# Reading a minibinder's interface with a GAF domain protein

The surface covered by this 90-residue minibinder lay on a GAF domain-containing protein from Bacteroidota, where helices from the two ends of the target chain met. It offered a small hydrophobic patch bordered by charged side chains and loops. All structures and outcomes described here were predicted by a model and have not been verified by measurement.

Target sequence: MTFQELKPKVQDILHHTDILREDKLLQVCHLLRDNIDYYDWVGFYFANHEEKTLHLGPYAGEPTDHTVIPFGKGICGQVAISNENFVVPDVKAQDNYIACSFTVKSEIVVPLFVDGKNIGQIDIDSNVIDPFTELDERFLEFVNEEIAKLF

Starting binder sequence: SELAARAEKLLREAYKVVKDNAEELTPEEIARFRKLLIAIVMEGDTEAIPKLEEHIKVVKESATTPEQIAFMQRMTEIFEELEKVLEAMQ

Predicted starting complex, target first:
Amino acid sequence: MTFQELKPKVQDILHHTDILREDKLLQVCHLLRDNIDYYDWVGFYFANHEEKTLHLGPYAGEPTDHTVIPFGKGICGQVAISNENFVVPDVKAQDNYIACSFTVKSEIVVPLFVDGKNIGQIDIDSNVIDPFTELDERFLEFVNEEIAKLF
Amino acid sequence: SELAARAEKLLREAYKVVKDNAEELTPEEIARFRKLLIAIVMEGDTEAIPKLEEHIKVVKESATTPEQIAFMQRMTEIFEELEKVLEAMQ
Repeated sequence: MTFQELKPKVQDILHHTDILREDKLLQVCHLLRDNIDYYDWVGFYFANHEEKTLHLGPYAGEPTDHTVIPFGKGICGQVAISNENFVVPDVKAQDNYIACSFTVKSEIVVPLFVDGKNIGQIDIDSNVIDPFTELDERFLEFVNEEIAKLF
Repeated sequence: SELAARAEKLLREAYKVVKDNAEELTPEEIARFRKLLIAIVMEGDTEAIPKLEEHIKVVKESATTPEQIAFMQRMTEIFEELEKVLEAMQ
């Protein structure tokens, strides 16, 4: 399924009035993981700026032990500080990487902004080296912009 | 929508080829490739497809080094495959 085909499906999930926000995000995680062959794990983390920690939200894929990540630690923790997309073509080349699974080869993290504030992020793990491009960044920015409307 | 998925995969490959060979291009050439590929993939802008073909031809004519020629040959091959897929979708 193409990015262009997925956009209206993301919007349909998010516009459903009978579903709680967390369940909408879970359905988005499944939609992306099930329809993009190099998206092997899709999940959200939410920022607690008082504690300086990221907290695991809805996700699709293998369970993870990284339910709380300090700001600055790992790829996700770096995005919580930088407020910028972080595309990691090969996780073994990263000094500040928190290994979730031996099969994960690459990662992309895109921050979620609401009213200009970084409230969290979408995190994608892939078992393929260097699969992510600016096209993935634009798509995940679209997904986050639609999700931001729920907050 | 097997053919639509194949077309998108070819466009993603084209984007990656441009990204990986940015040193062989001027900033203006890169910006136009990026803009056209994003318009096709993210916005469904089918009018950008013939513009992409024209841009490939223009950049190919200015290619002088072996690296630039090889890069532009790869871009030409991807676009020819894309055209075949798009024709099969008609």

Each mutant was compared with the baseline, the best design up to that point. Residues belong to the binder unless identified as the target's.

## The hydrophobic patch and the target's N-terminus

Leu37 to Asp changed a helix 2 residue that only grazed the target's Leu135. It likely made the binder looser than the baseline. No reliable bound pose emerged, perhaps because a carboxylate was costly to shield from water beside a hydrophobic patch.

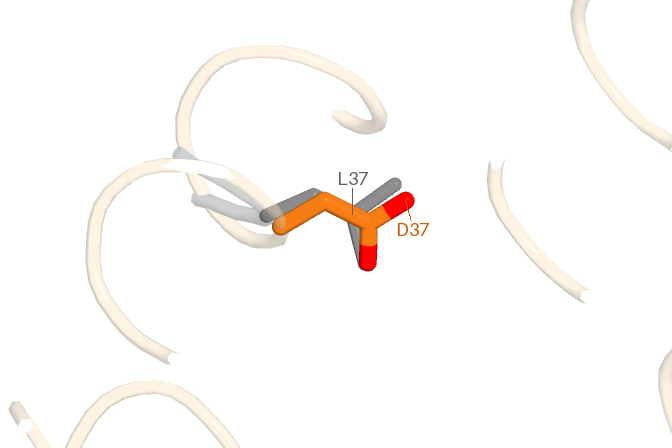
Leu37 to Asp, with the old side chain gray and the new one orange; target residues, blue in close-ups, were too distant to draw here. Throughout, dashed lines are the polar contacts of just the one model drawn; some don't hold up in repeat predictions, and the text doesn't count them.

Glu8 to Arg reversed a charge on helix 1, where the glutamate lay against the target's Thr2 and Phe3 and hydrogen-bonded to the latter's backbone. In the model, this appeared to compromise binding. The complex became uncertain, plausibly because arginine's side chain could not accept a backbone hydrogen bond.

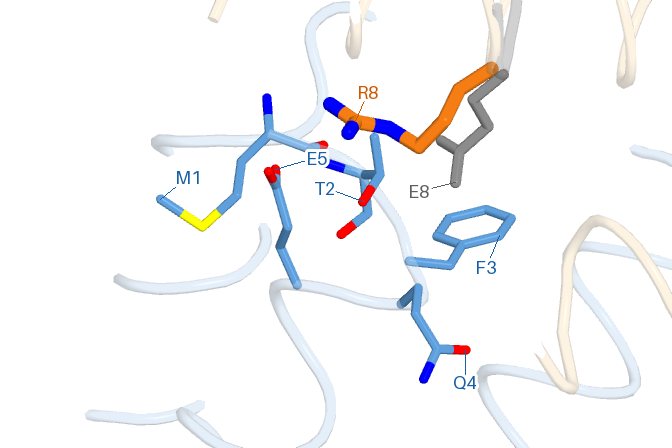
Glu8 to Arg, laid onto the earlier design's pose, with target residues Met1 through Glu5.

Met42 to Val shortened a helix 2 side chain that touched the target's Phe3, Arg138 and Phe139, at a residue whose backbone bonded to target Lys7. Next to the baseline, this mutant was predicted to bind far better, and it became the new baseline. Val42 rested on target Leu135 and Arg138 and made backbone hydrogen bonds to target Gln4 and Lys7, although Glu8 lost its packing on target Phe3, as did Arg12 on target Leu135. The compact side chain may have let the helix end seat more closely.

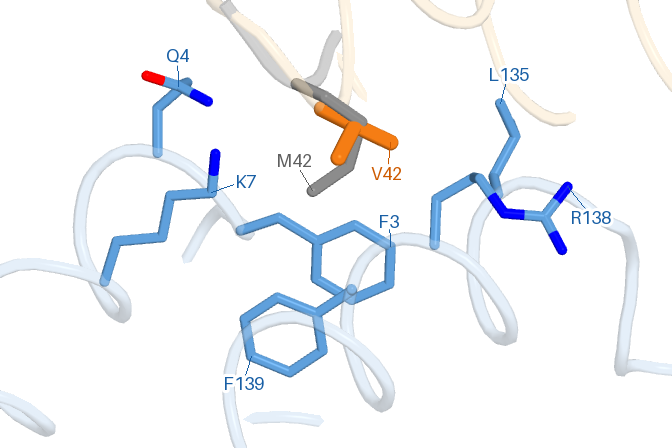
Met42 to Val, with target Phe3, Gln4, Lys7, Leu135, Arg138 and Phe139.

Val42 to Ser put a small hydroxyl where valine had met the target's Leu135 and Arg138. On this prediction, binding would be much weaker. The binder had no dependable placement, suggesting that the site needed nonpolar surface as well as compactness.

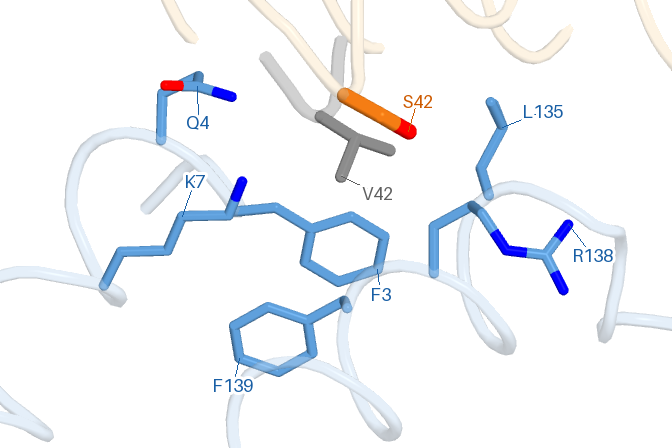
Val42 to Ser, with target residues including Leu135 and Arg138.

Val42 to Tyr brought an aromatic ring to the same contacts. This mutant was expected to lose much of the baseline's affinity. Its pose was unresolved, and the ring was probably too large for the space that valine filled.

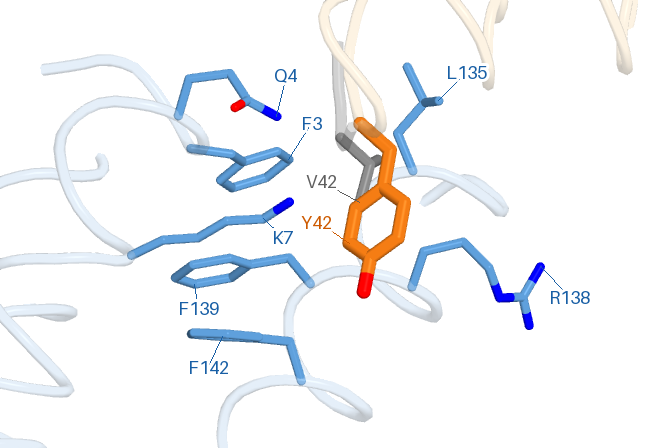
Val42 to Tyr, with target residues including Arg138, Phe139 and Phe142.

Ile38 to His altered the preceding helical turn, which leaned on the target's Glu134, Leu135 and Arg138. It likely made a far looser binder than the baseline. No convincing complex formed, possibly because a flat, polar ring could not reproduce isoleucine's branched hydrocarbon surface.

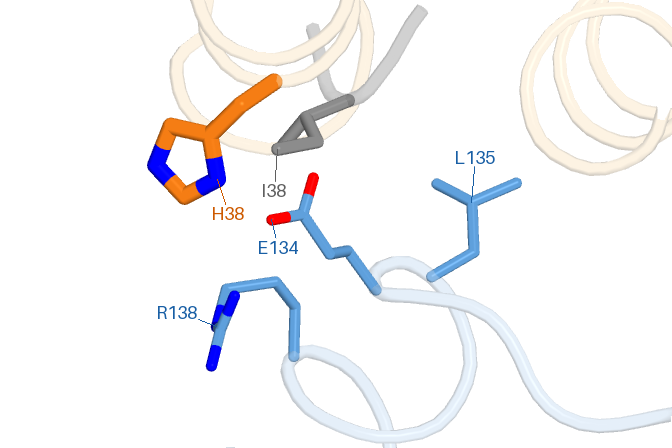
Ile38 to His, with target Glu134, Leu135 and Arg138.

Val41 to Tyr enlarged a helix 2 residue nestled against the target's Phe3 and Leu135. In the calculation, this appeared to compromise binding severely. The model could not settle on a pose, and crowding was a plausible cause.

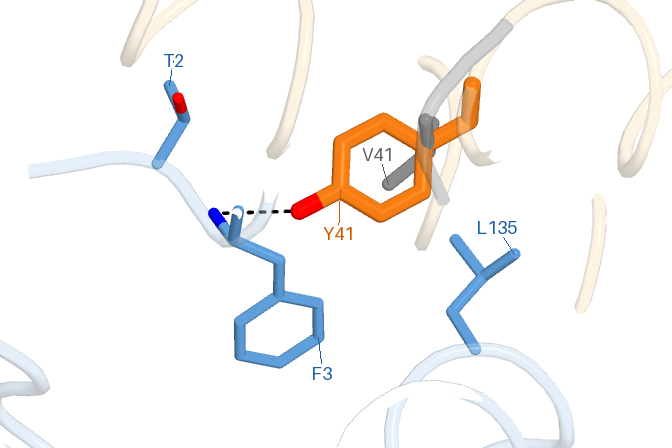
Val41 to Tyr, with target Thr2, Phe3 and Leu135.

Glu8 to Leu removed the carboxylate from a residue that still touched target Thr2 and bonded to the backbone of target Phe3. This mutant was predicted to bind far worse than the baseline. As with arginine, no trustworthy pose remained, which pointed to a need for a hydrogen-bond acceptor.

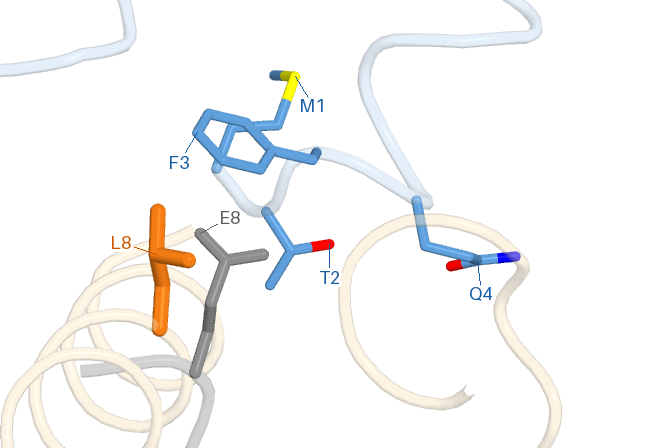
Glu8 to Leu, with target Met1, Thr2, Phe3 and Gln4.

## Around helix 2 and beyond

Glu43 to Arg reversed the charge of a helix 2 residue that brushed the target's Gln4 and Lys7. As modelled, it would make binding much weaker. Arg43 made the same glancing contacts, so these did not explain the result, though repulsion from target Lys7 was possible.

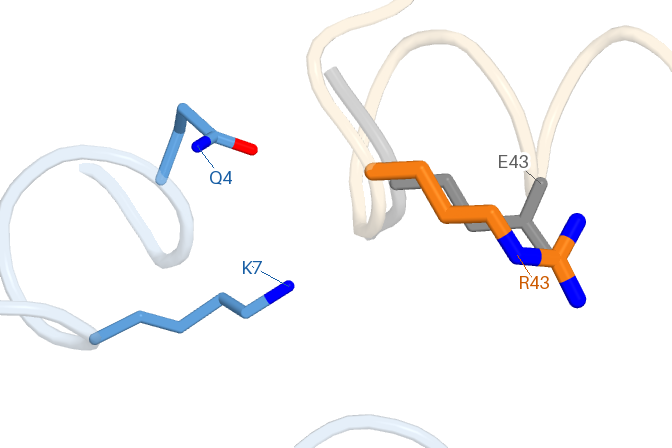
Glu43 to Arg, with target Gln4 and Lys7.

Phe71 to Met changed a helix 4 residue with no lasting target contact. The mutant was expected to keep roughly the baseline's affinity, and it was not carried forward. Met71 also stayed off the interface, presumably why it mattered little.

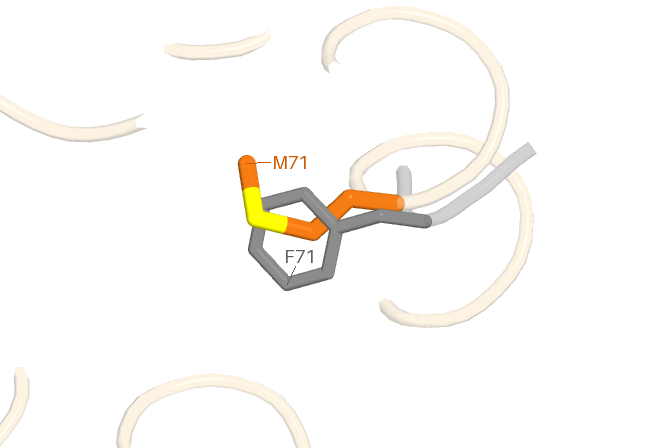
Phe71 to Met, with no target residue near enough to draw.

Arg34 to Lys exchanged one positive side chain for another at helix 2's salt bridge with target Glu134. It likely made the binder tighter, by prediction, and joined Val42 in the baseline. Lys34 kept the bridge. Its shorter reach may have suited the gap, but the contacts alone did not account for the gain.

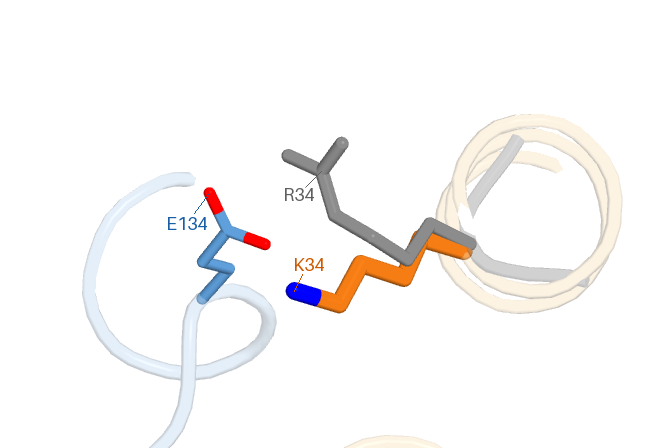
Arg34 to Lys, with target Glu134.

Gly44 to Leu added a side chain in the loop after helix 2, where glycine scarcely met the target's Gln4. In the model, this appeared to damage binding badly. The bound arrangement became uncertain, perhaps because the turn needed glycine's backbone freedom or lacked room for leucine.

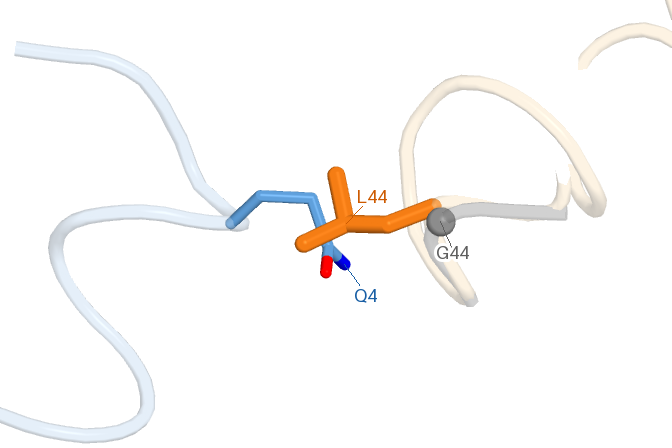
Gly44 to Leu, laid onto the earlier design's pose, with target Gln4.

Leu37 to Val shortened the residue that skimmed target Leu135. The mutant was predicted to bind about as well as the baseline, so leucine stayed. Val37 packed against that target leucine without evident benefit. Set beside the aspartate result, this suggested that nonpolar character mattered more here than exact shape.

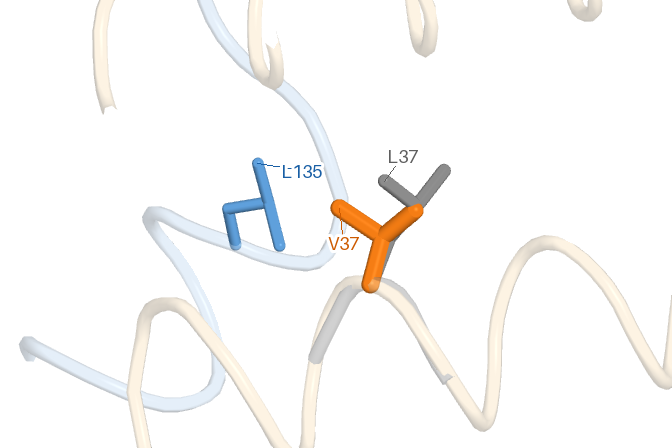
Leu37 to Val, with target Leu135.

## Target Leu135 and the loop before it

Tyr15 to Leu replaced a helix 1 ring that lay across the target's Thr133, Glu134 and Leu135 and hydrogen-bonded to that glutamate. On this prediction, binding would be far weaker. No reliable pose was found, probably because leucine supplied neither the broad ring nor the hydroxyl.

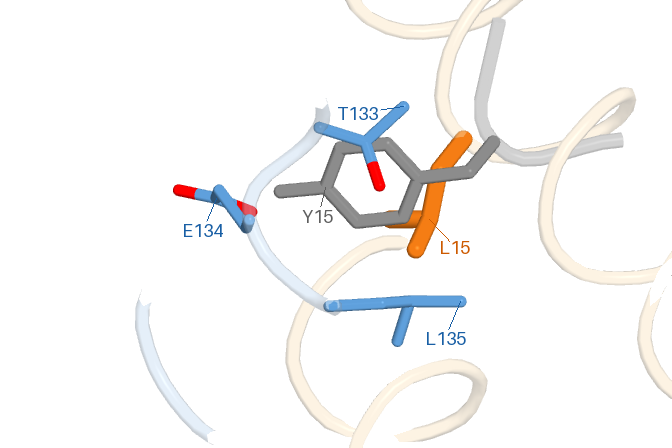
Tyr15 to Leu, with target Thr133, Glu134 and Leu135.

Val41 to Ala trimmed a side chain resting on target Leu135. This mutant was expected to lose a great deal of affinity. Ala41 still touched that leucine, and Val42 gained contact with target Phe139, but backbone hydrogen bonds from Ser1 to target Glu5 and from Val42 to target Gln4 disappeared. Underfilling the site may have shifted the binder.

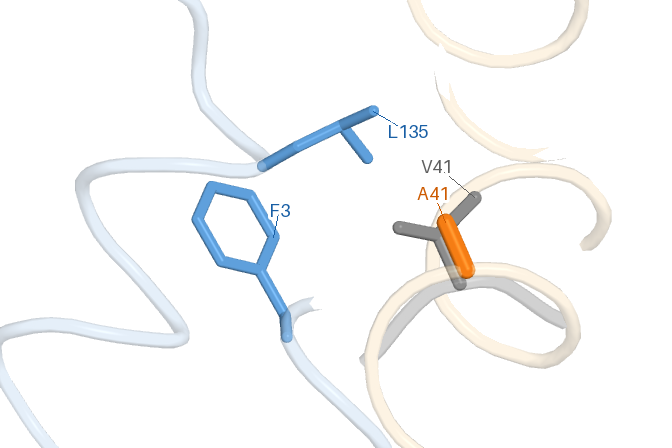
Val41 to Ala, with target Phe3 and Leu135.

Lys19 to Arg altered a helix 1 salt bridge to Asp130 in the target's loop. In the calculation, it appeared to boost binding, and it entered the baseline. Arg19 retained the bridge, while Lys16 lost its own to the same aspartate. Arginine's forked guanidinium group may have engaged the carboxylate more fully.

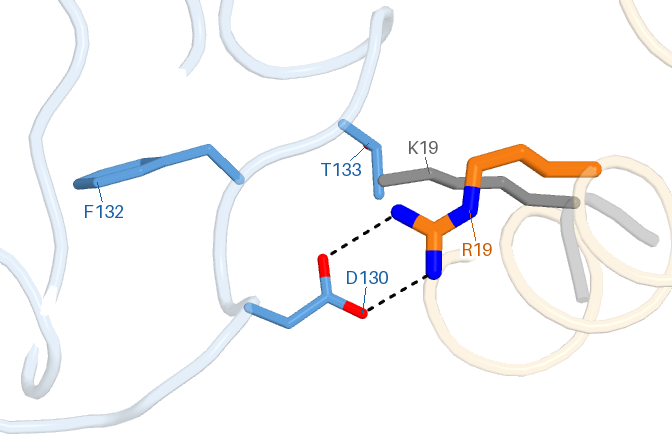
Lys19 to Arg, with target Asp130, Phe132 and Thr133.

Val41 to His placed a polar ring where valine touched the target's Phe3 and Leu135. As modelled, it appeared to compromise binding greatly. His41 contacted target Thr2, Phe3 and Leu135 and formed backbone-to-backbone hydrogen bonds with target Phe3 and Gln4, while Val42 also reached target Phe3. However, Ser1 lost its bond to target Glu5, Glu8 its bond to the target backbone, and Arg12 its packing on target Leu135. The ring seemed to gain local contacts by displacing more useful ones.

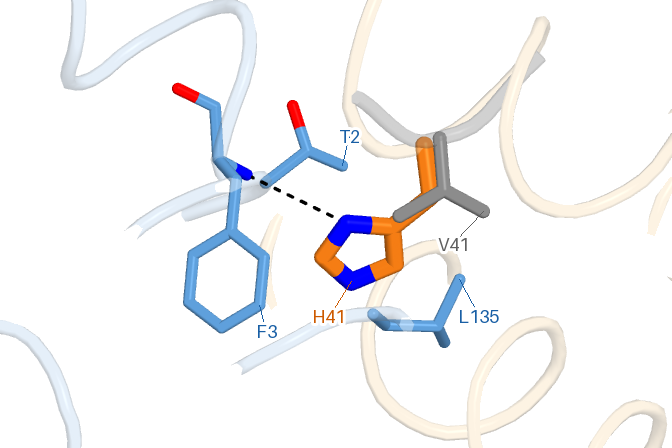
Val41 to His, with target Thr2, Phe3 and Leu135.

## The whole interface

The best design combined Met42 to Val, Arg34 to Lys and Lys19 to Arg. It ranked far above the start, and its interface was predicted with confidence.

Final binder sequence: SELAARAEKLLREAYKVVRDNAEELTPEEIARFKKLLIAIVVEGDTEAIPKLEEHIKVVKESATTPEQIAFMQRMTEIFEELEKVLEAMQ

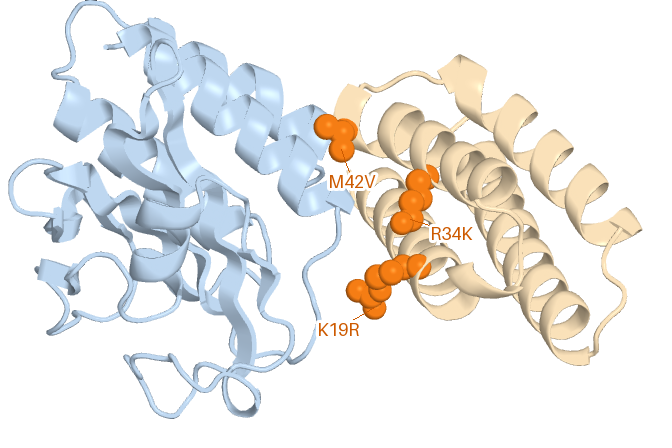
The final complex, with the target pale blue, the binder pale orange and side chains that differ from the start as orange spheres.

The predictions favored branched, nonpolar side chains on helix 2, with Ile38, Val41 and Val42 covering target Leu135 between target Phe3 and Arg138. The fit appeared narrow, since valine outranked both the smaller and the larger residues tried at positions 41 and 42. Position 37 accepted leucine or valine.

Around that core, they favored a hydrogen-bond acceptor, Glu8, for the target's Phe3 backbone, and the ring and hydroxyl of Tyr15 over target Glu134. Positive partners suited the target's acids: Lys34 for Glu134 and Arg19 for Asp130. They argued against polar or bulky replacements in the core, aspartate at binder position 37, arginine at 43, and leucine in place of Gly44.